Student: The target is an ArsR family transcriptional regulator from Pyrobaculum: MARAKSATSLSDPRRAEILKLIEENGPLTQSQIAKAMGMTWGQVQWHLYVLERDRKVRRVVKDGVTYYVSANASIDLLLE

The starting minibinder is: SEEEIEEEARREYAELRRRQREEYERAVRAGAAGNEDVLQMMKFISEEQFIRFYKAYLRGMPADFEAQ

A model of the two together, with the target as the first chain:
């Protein structure tokens, strides 16, 4: 169960919390995530790398700023 | 092997650096240079720290952010 190679991206409770934050409040920038989680930019950067690699989140660029959304989110959520 | 894992991590890091540099340039051109996220992009995670996190992740362990 936990620590299996194929599903380890969400075994970290902080990373799972980040994904939930994005799912509920996205789109969000990296700074917004860092503030909400009480983490540094670099800590969040690492977690987002893992989540993106595991296809749990996607990146959208709007007016030069990168936002993270859930992999299942529609583009219409960005307009909200 | 550990050496193979480190080489993989270095390759991944180089791709991330390239992508983030492109994003930074794009953001500045779009007039977003004062945006907090754009300002923070100048402070990339270090290669050493990335490799350490990468190895911990493959072992199923959380990254250690404590003192750093």

Tutor: Every structure and binding outcome here is computed, and none is measured.

Student: Good or bad for binding: F53Q/Y57W on the binder?

Tutor: Neither, by prediction, so the starting design remains the current lead. Both positions lie in helix 3. Glutamine 53 still rests against target W46, while tryptophan 57 keeps target W46 and V50 and reaches K5 and R53, with no net benefit.

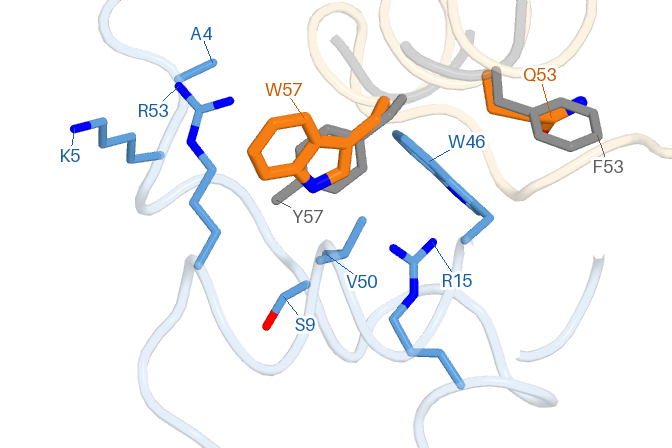
Y57W and F53Q, with old side chains gray, new ones orange, and target residues including W46, V50 and R53 blue. Throughout, dashed lines are the polar contacts of just the one model drawn; only those that persist from model to model count as bonds in the text.

Student: I only have budget for mutants that improve binding. Does E12D/Y57H qualify?

Tutor: It doesn't; predicted binding is flat. The shorter acid in helix 1 still hydrogen-bonds to target Y49, and histidine's ring covers target W46 and V50 as tyrosine's does.

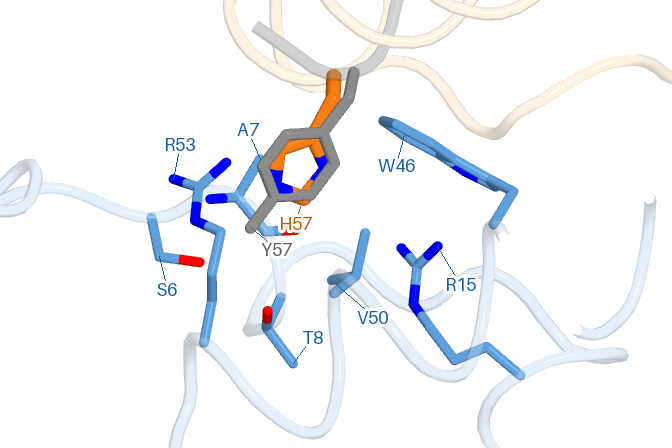
Y57H beside target R15, W46, V50 and R53.

Student: Does E36Y/D37I leave binding intact?

Tutor: No, it severely impairs predicted binding. In the current lead's helix 2, E36 touches target S31, and D37 hydrogen-bonds to target T29, S31 and the backbone of Q30 and S31. Isoleucine's side chain cannot make those bonds, a plausible cause, but the mutant's placement is too uncertain to describe new contacts.

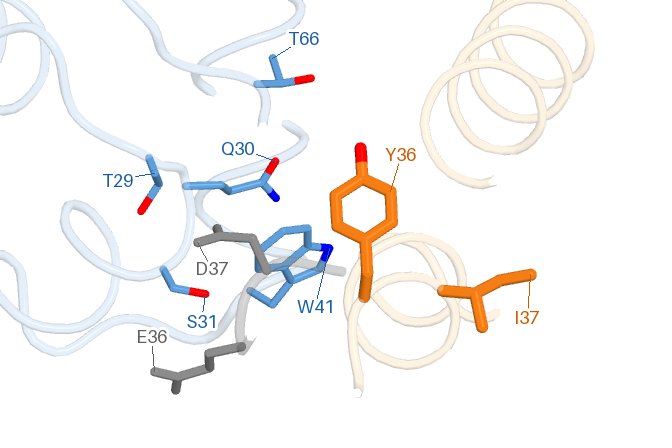
D37I and E36Y laid onto the earlier design's pose, near target T29, Q30 and S31.

Student: Verdict on Y57T/P62N?

Tutor: Detrimental, in the prediction. Threonine gives up the ring lying against target W46 and V50 and only grazes D12, R15 and W46. Loop position 62 loses its faint touch on target D12. The binder shifts, and its D37 loses a bond to the target's Q30 backbone. The missing ring may be responsible, though neither edit is isolated.

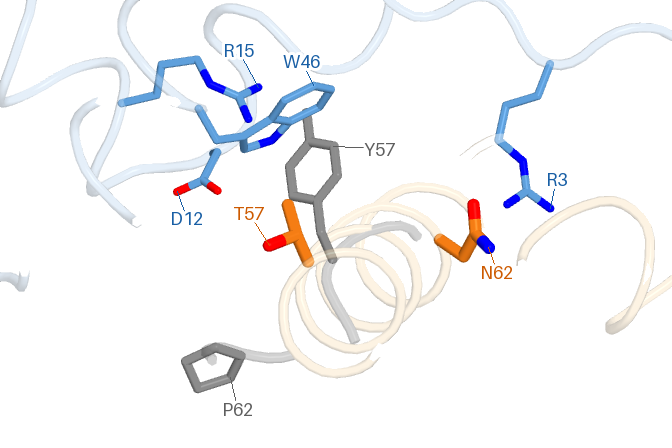
Y57T and P62N near target D12, R15 and W46, with the old binder laid onto the new pose.

Student: Were the binder to carry A32V/Y54K, how would it fare against the current lead?

Tutor: It is predicted to do worse. Y54 in helix 3 lies against target W46, Y49 and R53 and hydrogen-bonds to R53. Lysine keeps only the W46 packing and puts a positive charge near that arginine. This probably outweighs the loop valine's closer contact with target G64 and V65.

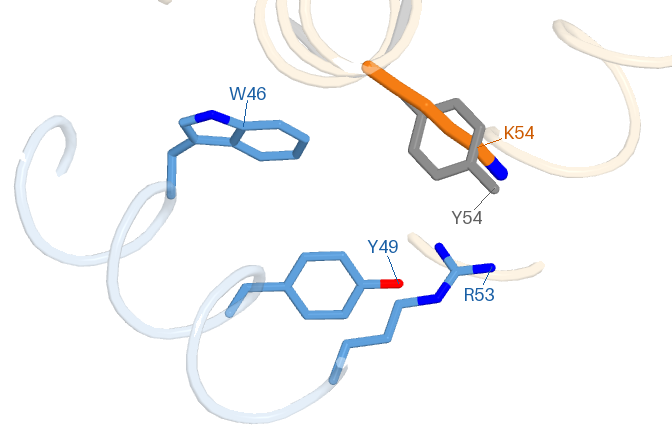
Y54K beside target W46, Y49 and R53.

Student: Good or bad for binding: A32L/Y54A?

Tutor: Bad, as modelled. Leucine meets target G64, but alanine 54 reaches only target W46. There is no charge repulsion this time, which suggests that losing the ring is costly in itself, although both mutants also change position 32.

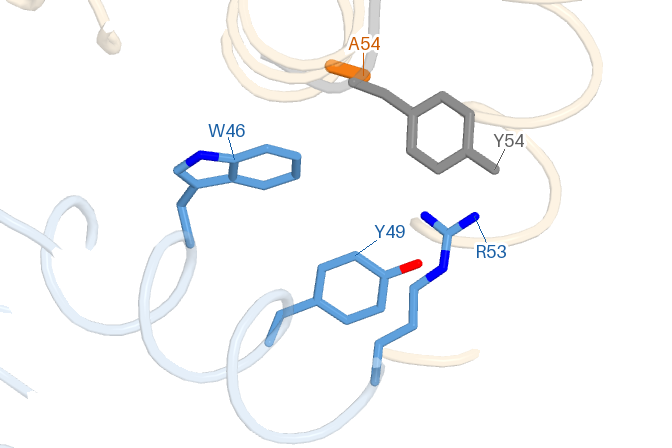
Y54A beside target W46, Y49 and R53.

Student: Does F44G/Y54F earn a place in my budget?

Tutor: It does; predicted binding goes up, and this becomes the current lead. Phenylalanine gives up the hydrogen bond but keeps a ring against target W46, Y49 and R53. Loop position 44 only brushes the target before and after, though glycine may let the backbone settle differently. Binder D37 gains a hydrogen bond to target W41, and binder L16 moves from target Y49 to Q45. Neither edit can take sole credit.

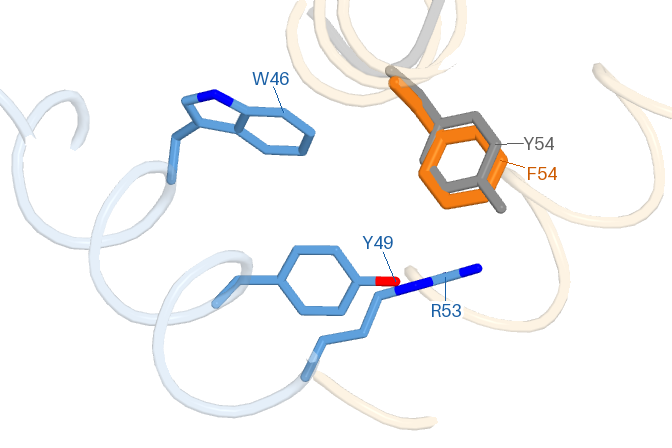
Y54F beside target W46, Y49 and R53.

Student: Does F53Q/L58E leave binding intact?

Tutor: Yes, and it improves predicted binding, so both edits join the current lead. Glutamine keeps the contact with target W46. Glutamate 58 in helix 3 just reaches target R53, where leucine has no lasting contact, so opposite charges may help. Elsewhere, binder E36 gains a salt bridge to target K35, and binder I45 and Y57 add contacts with target G42 and R15, respectively. Each edit's share is unclear.

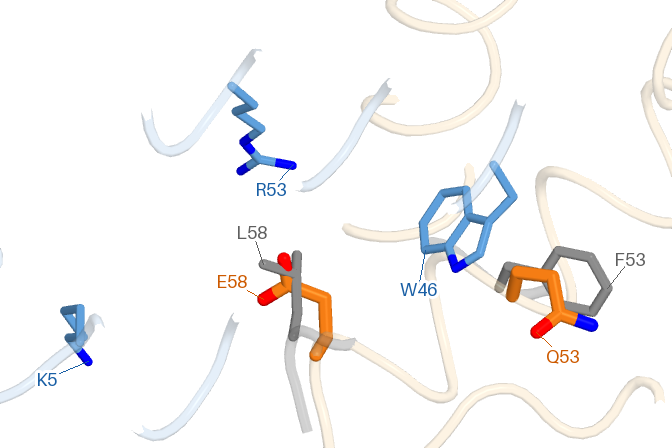
L58E and F53Q near target K5, W46 and R53.

Student: Verdict on E36M/A63L?

Tutor: Predicted to be detrimental. Methionine still touches target S31 but cannot form the salt bridge with K35. In the binder's loop, A63 has a backbone hydrogen bond to target D12, which disappears with leucine, perhaps because its bulk displaces the loop. Either loss could matter.

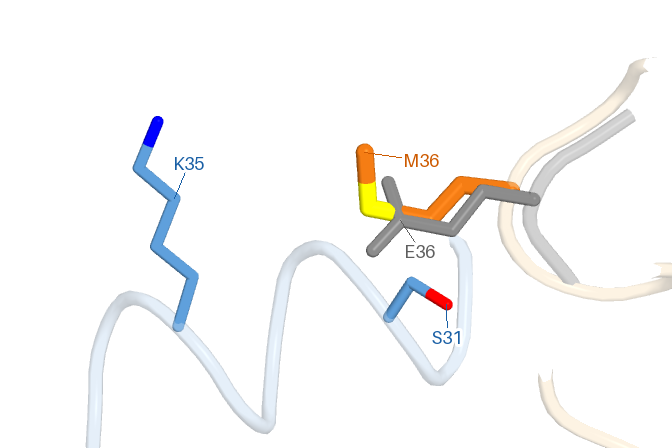
E36M beside target S31 and K35.

Student: How would Q53W/F65Y fare relative to the current lead?

Tutor: Likely worse, the prediction says. Tryptophan touches target Q43 as well as W46. Loop residue 65, formerly against target Q43 and W46, now hydrogen-bonds to D12 and Q43 and meets R14, W46 and H47. However, binder P62 and A63 lose their hold on target D12, so the new contacts may come at the expense of a better loop arrangement.

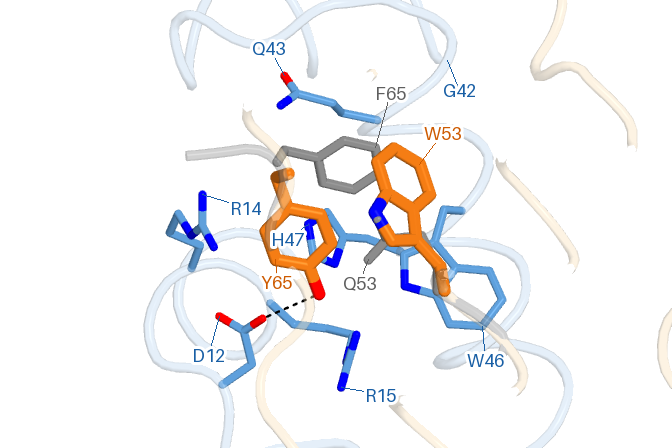
F65Y and Q53W among target D12, R14, Q43, W46 and H47.

Student: Good or bad for binding: E23F/I45L?

Tutor: Very bad, by prediction. Phenylalanine removes helix 1's salt bridge to target R59 and only skims T66. Leucine in the loop keeps the backbone hydrogen bond to target Q45 and the contact with G42, but its packing moves from Q45 to W46. The lost charge pair is a reasonable suspect, though the altered branching could also hurt.

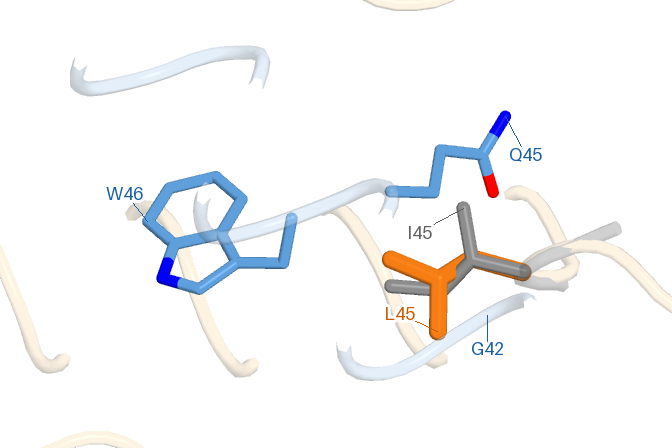
I45L beside target G42, Q45 and W46.

Student: Does D37S/Y57W qualify for my budget?

Tutor: It doesn't; computed binding goes down. Serine merely touches target T29, without aspartate's hydrogen bonds, and neighbouring binder E36 loses target S31 and K35. Tryptophan keeps target W46 and V50 while trading S9 and R15 for A4 and R53. Since Y57W also appears in a neutral mutant, D37S is the likelier cause.

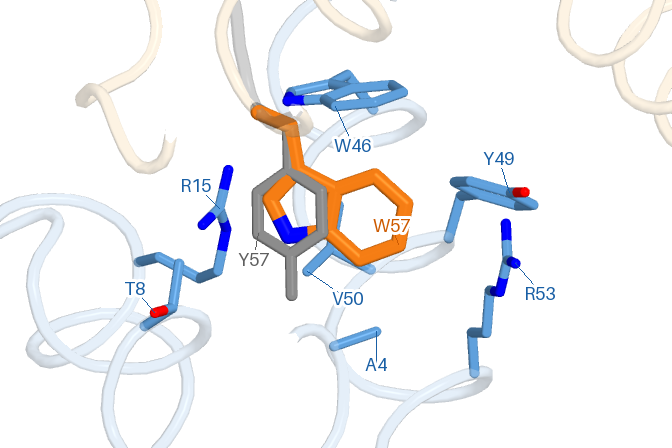
Y57W near target A4, R15, W46, V50 and R53.

Student: Does F54Y/E58N leave binding intact?

Tutor: Yes, predicted binding is essentially untouched, and the current lead stays. Tyrosine restores the hydrogen bond to target R53 while keeping W46 and Y49, and asparagine loses glutamate's faint contact with that arginine. Either both edits matter little or they offset each other.

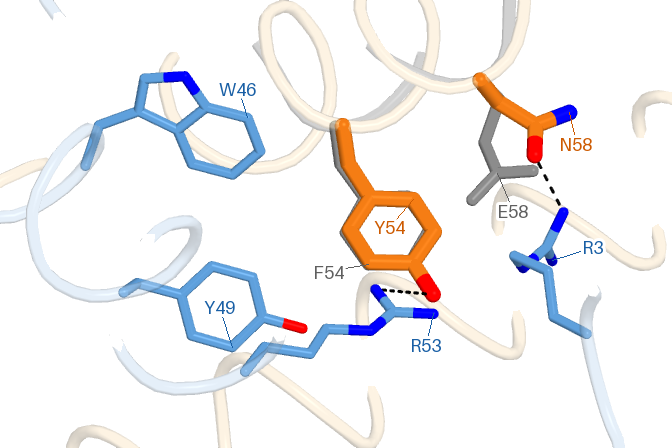
F54Y and E58N near target W46, Y49 and R53.

Student: Verdict on Q40Y/Q53F?

Tutor: Detrimental, as modelled. Position 40 in helix 2 still lies against target W41, and position 53 against target W46, so their own contacts don't explain it. The cost may be indirect: binder Y57 loses target R15, and binder P62 and A63 lose target D12.

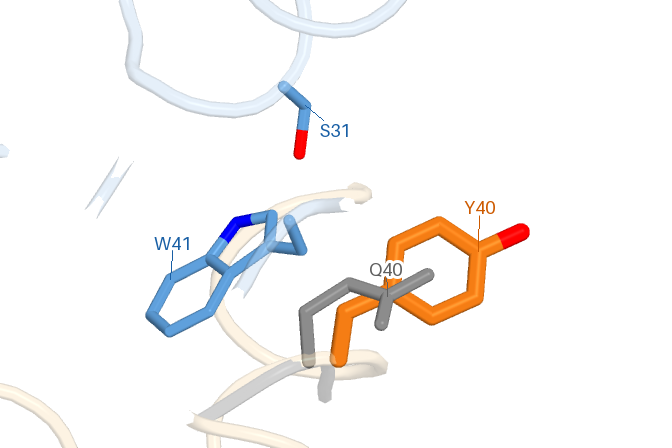
Q40Y beside target S31 and W41.

Student: Were the binder to carry E12I/D37T, how would it fare?

Tutor: Far worse than the current lead, by prediction. Isoleucine touches target Y49 but cannot hydrogen-bond to it. Threonine makes no lasting contact, abandoning aspartate's bonds to target T29, Q30, S31 and W41. As with serine, a small polar side chain seems a poor substitute for the carboxylate, though E12I may contribute.

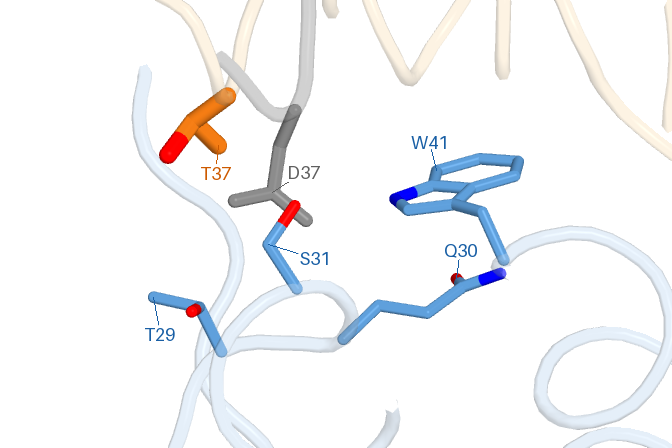
D37T beside target T29, Q30, S31 and W41.

Student: Good or bad for binding: Q40Y/E58W?

Tutor: Bad, in the prediction. Tyrosine keeps the contact with target W41, tryptophan replaces the acid near target R53 without finding a stable partner, and binder Y57 loses target R15. Both mutants carrying Q40Y fall behind, hinting that glutamine fits better, but each has a second edit.

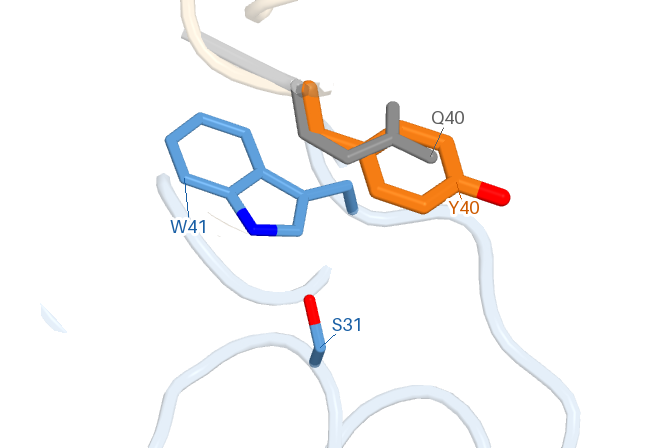
Q40Y with target S31 and W41.

Student: Which design is best overall?

Tutor: The one carrying F44G/F53Q/Y54F/L58E. It is predicted to bind far better than the start, with a confidently modelled interface: SEEEIEEEARREYAELRRRQREEYERAVRAGAAGNEDVLQMMKGISEEQFIRQFKAYERGMPADFEAQ

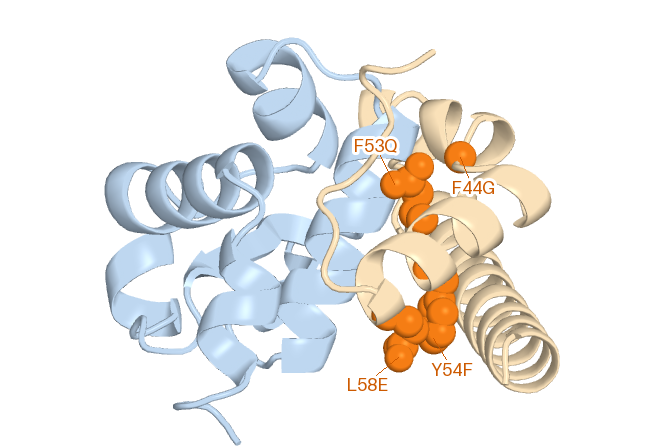
The whole final complex, with the target pale blue, the binder pale orange, and side chains that differ from the start as orange spheres.

Student: What does this target want from a binder?

Tutor: The predictions favor aromatic rings over the target's helical patch of W46, Y49 and V50, supplied by binder F50, F54, Y57 and F65. Phenylalanine or tyrosine appears to suit position 54, and several rings are tolerated at 57, while glutamine is enough at 53.

Around that patch they favor acids, above all binder D37, with its hydrogen bonds to target T29, Q30, S31 and W41. Binder E8, E23 and E36 pair with target R53, R59 and K35, respectively, and binder E12 bonds to target Y49. They also favor keeping binder Q40 against target W41, binder I45 against target Q45, and the backbone of binder A63 bonded to target D12.

With the caution that every edit comes paired with another, the predictions argue against replacing D37, removing the rings at 54 or 57, swapping the acids at 23 or 36 for hydrophobic residues, and adding bulk at 40 or 63.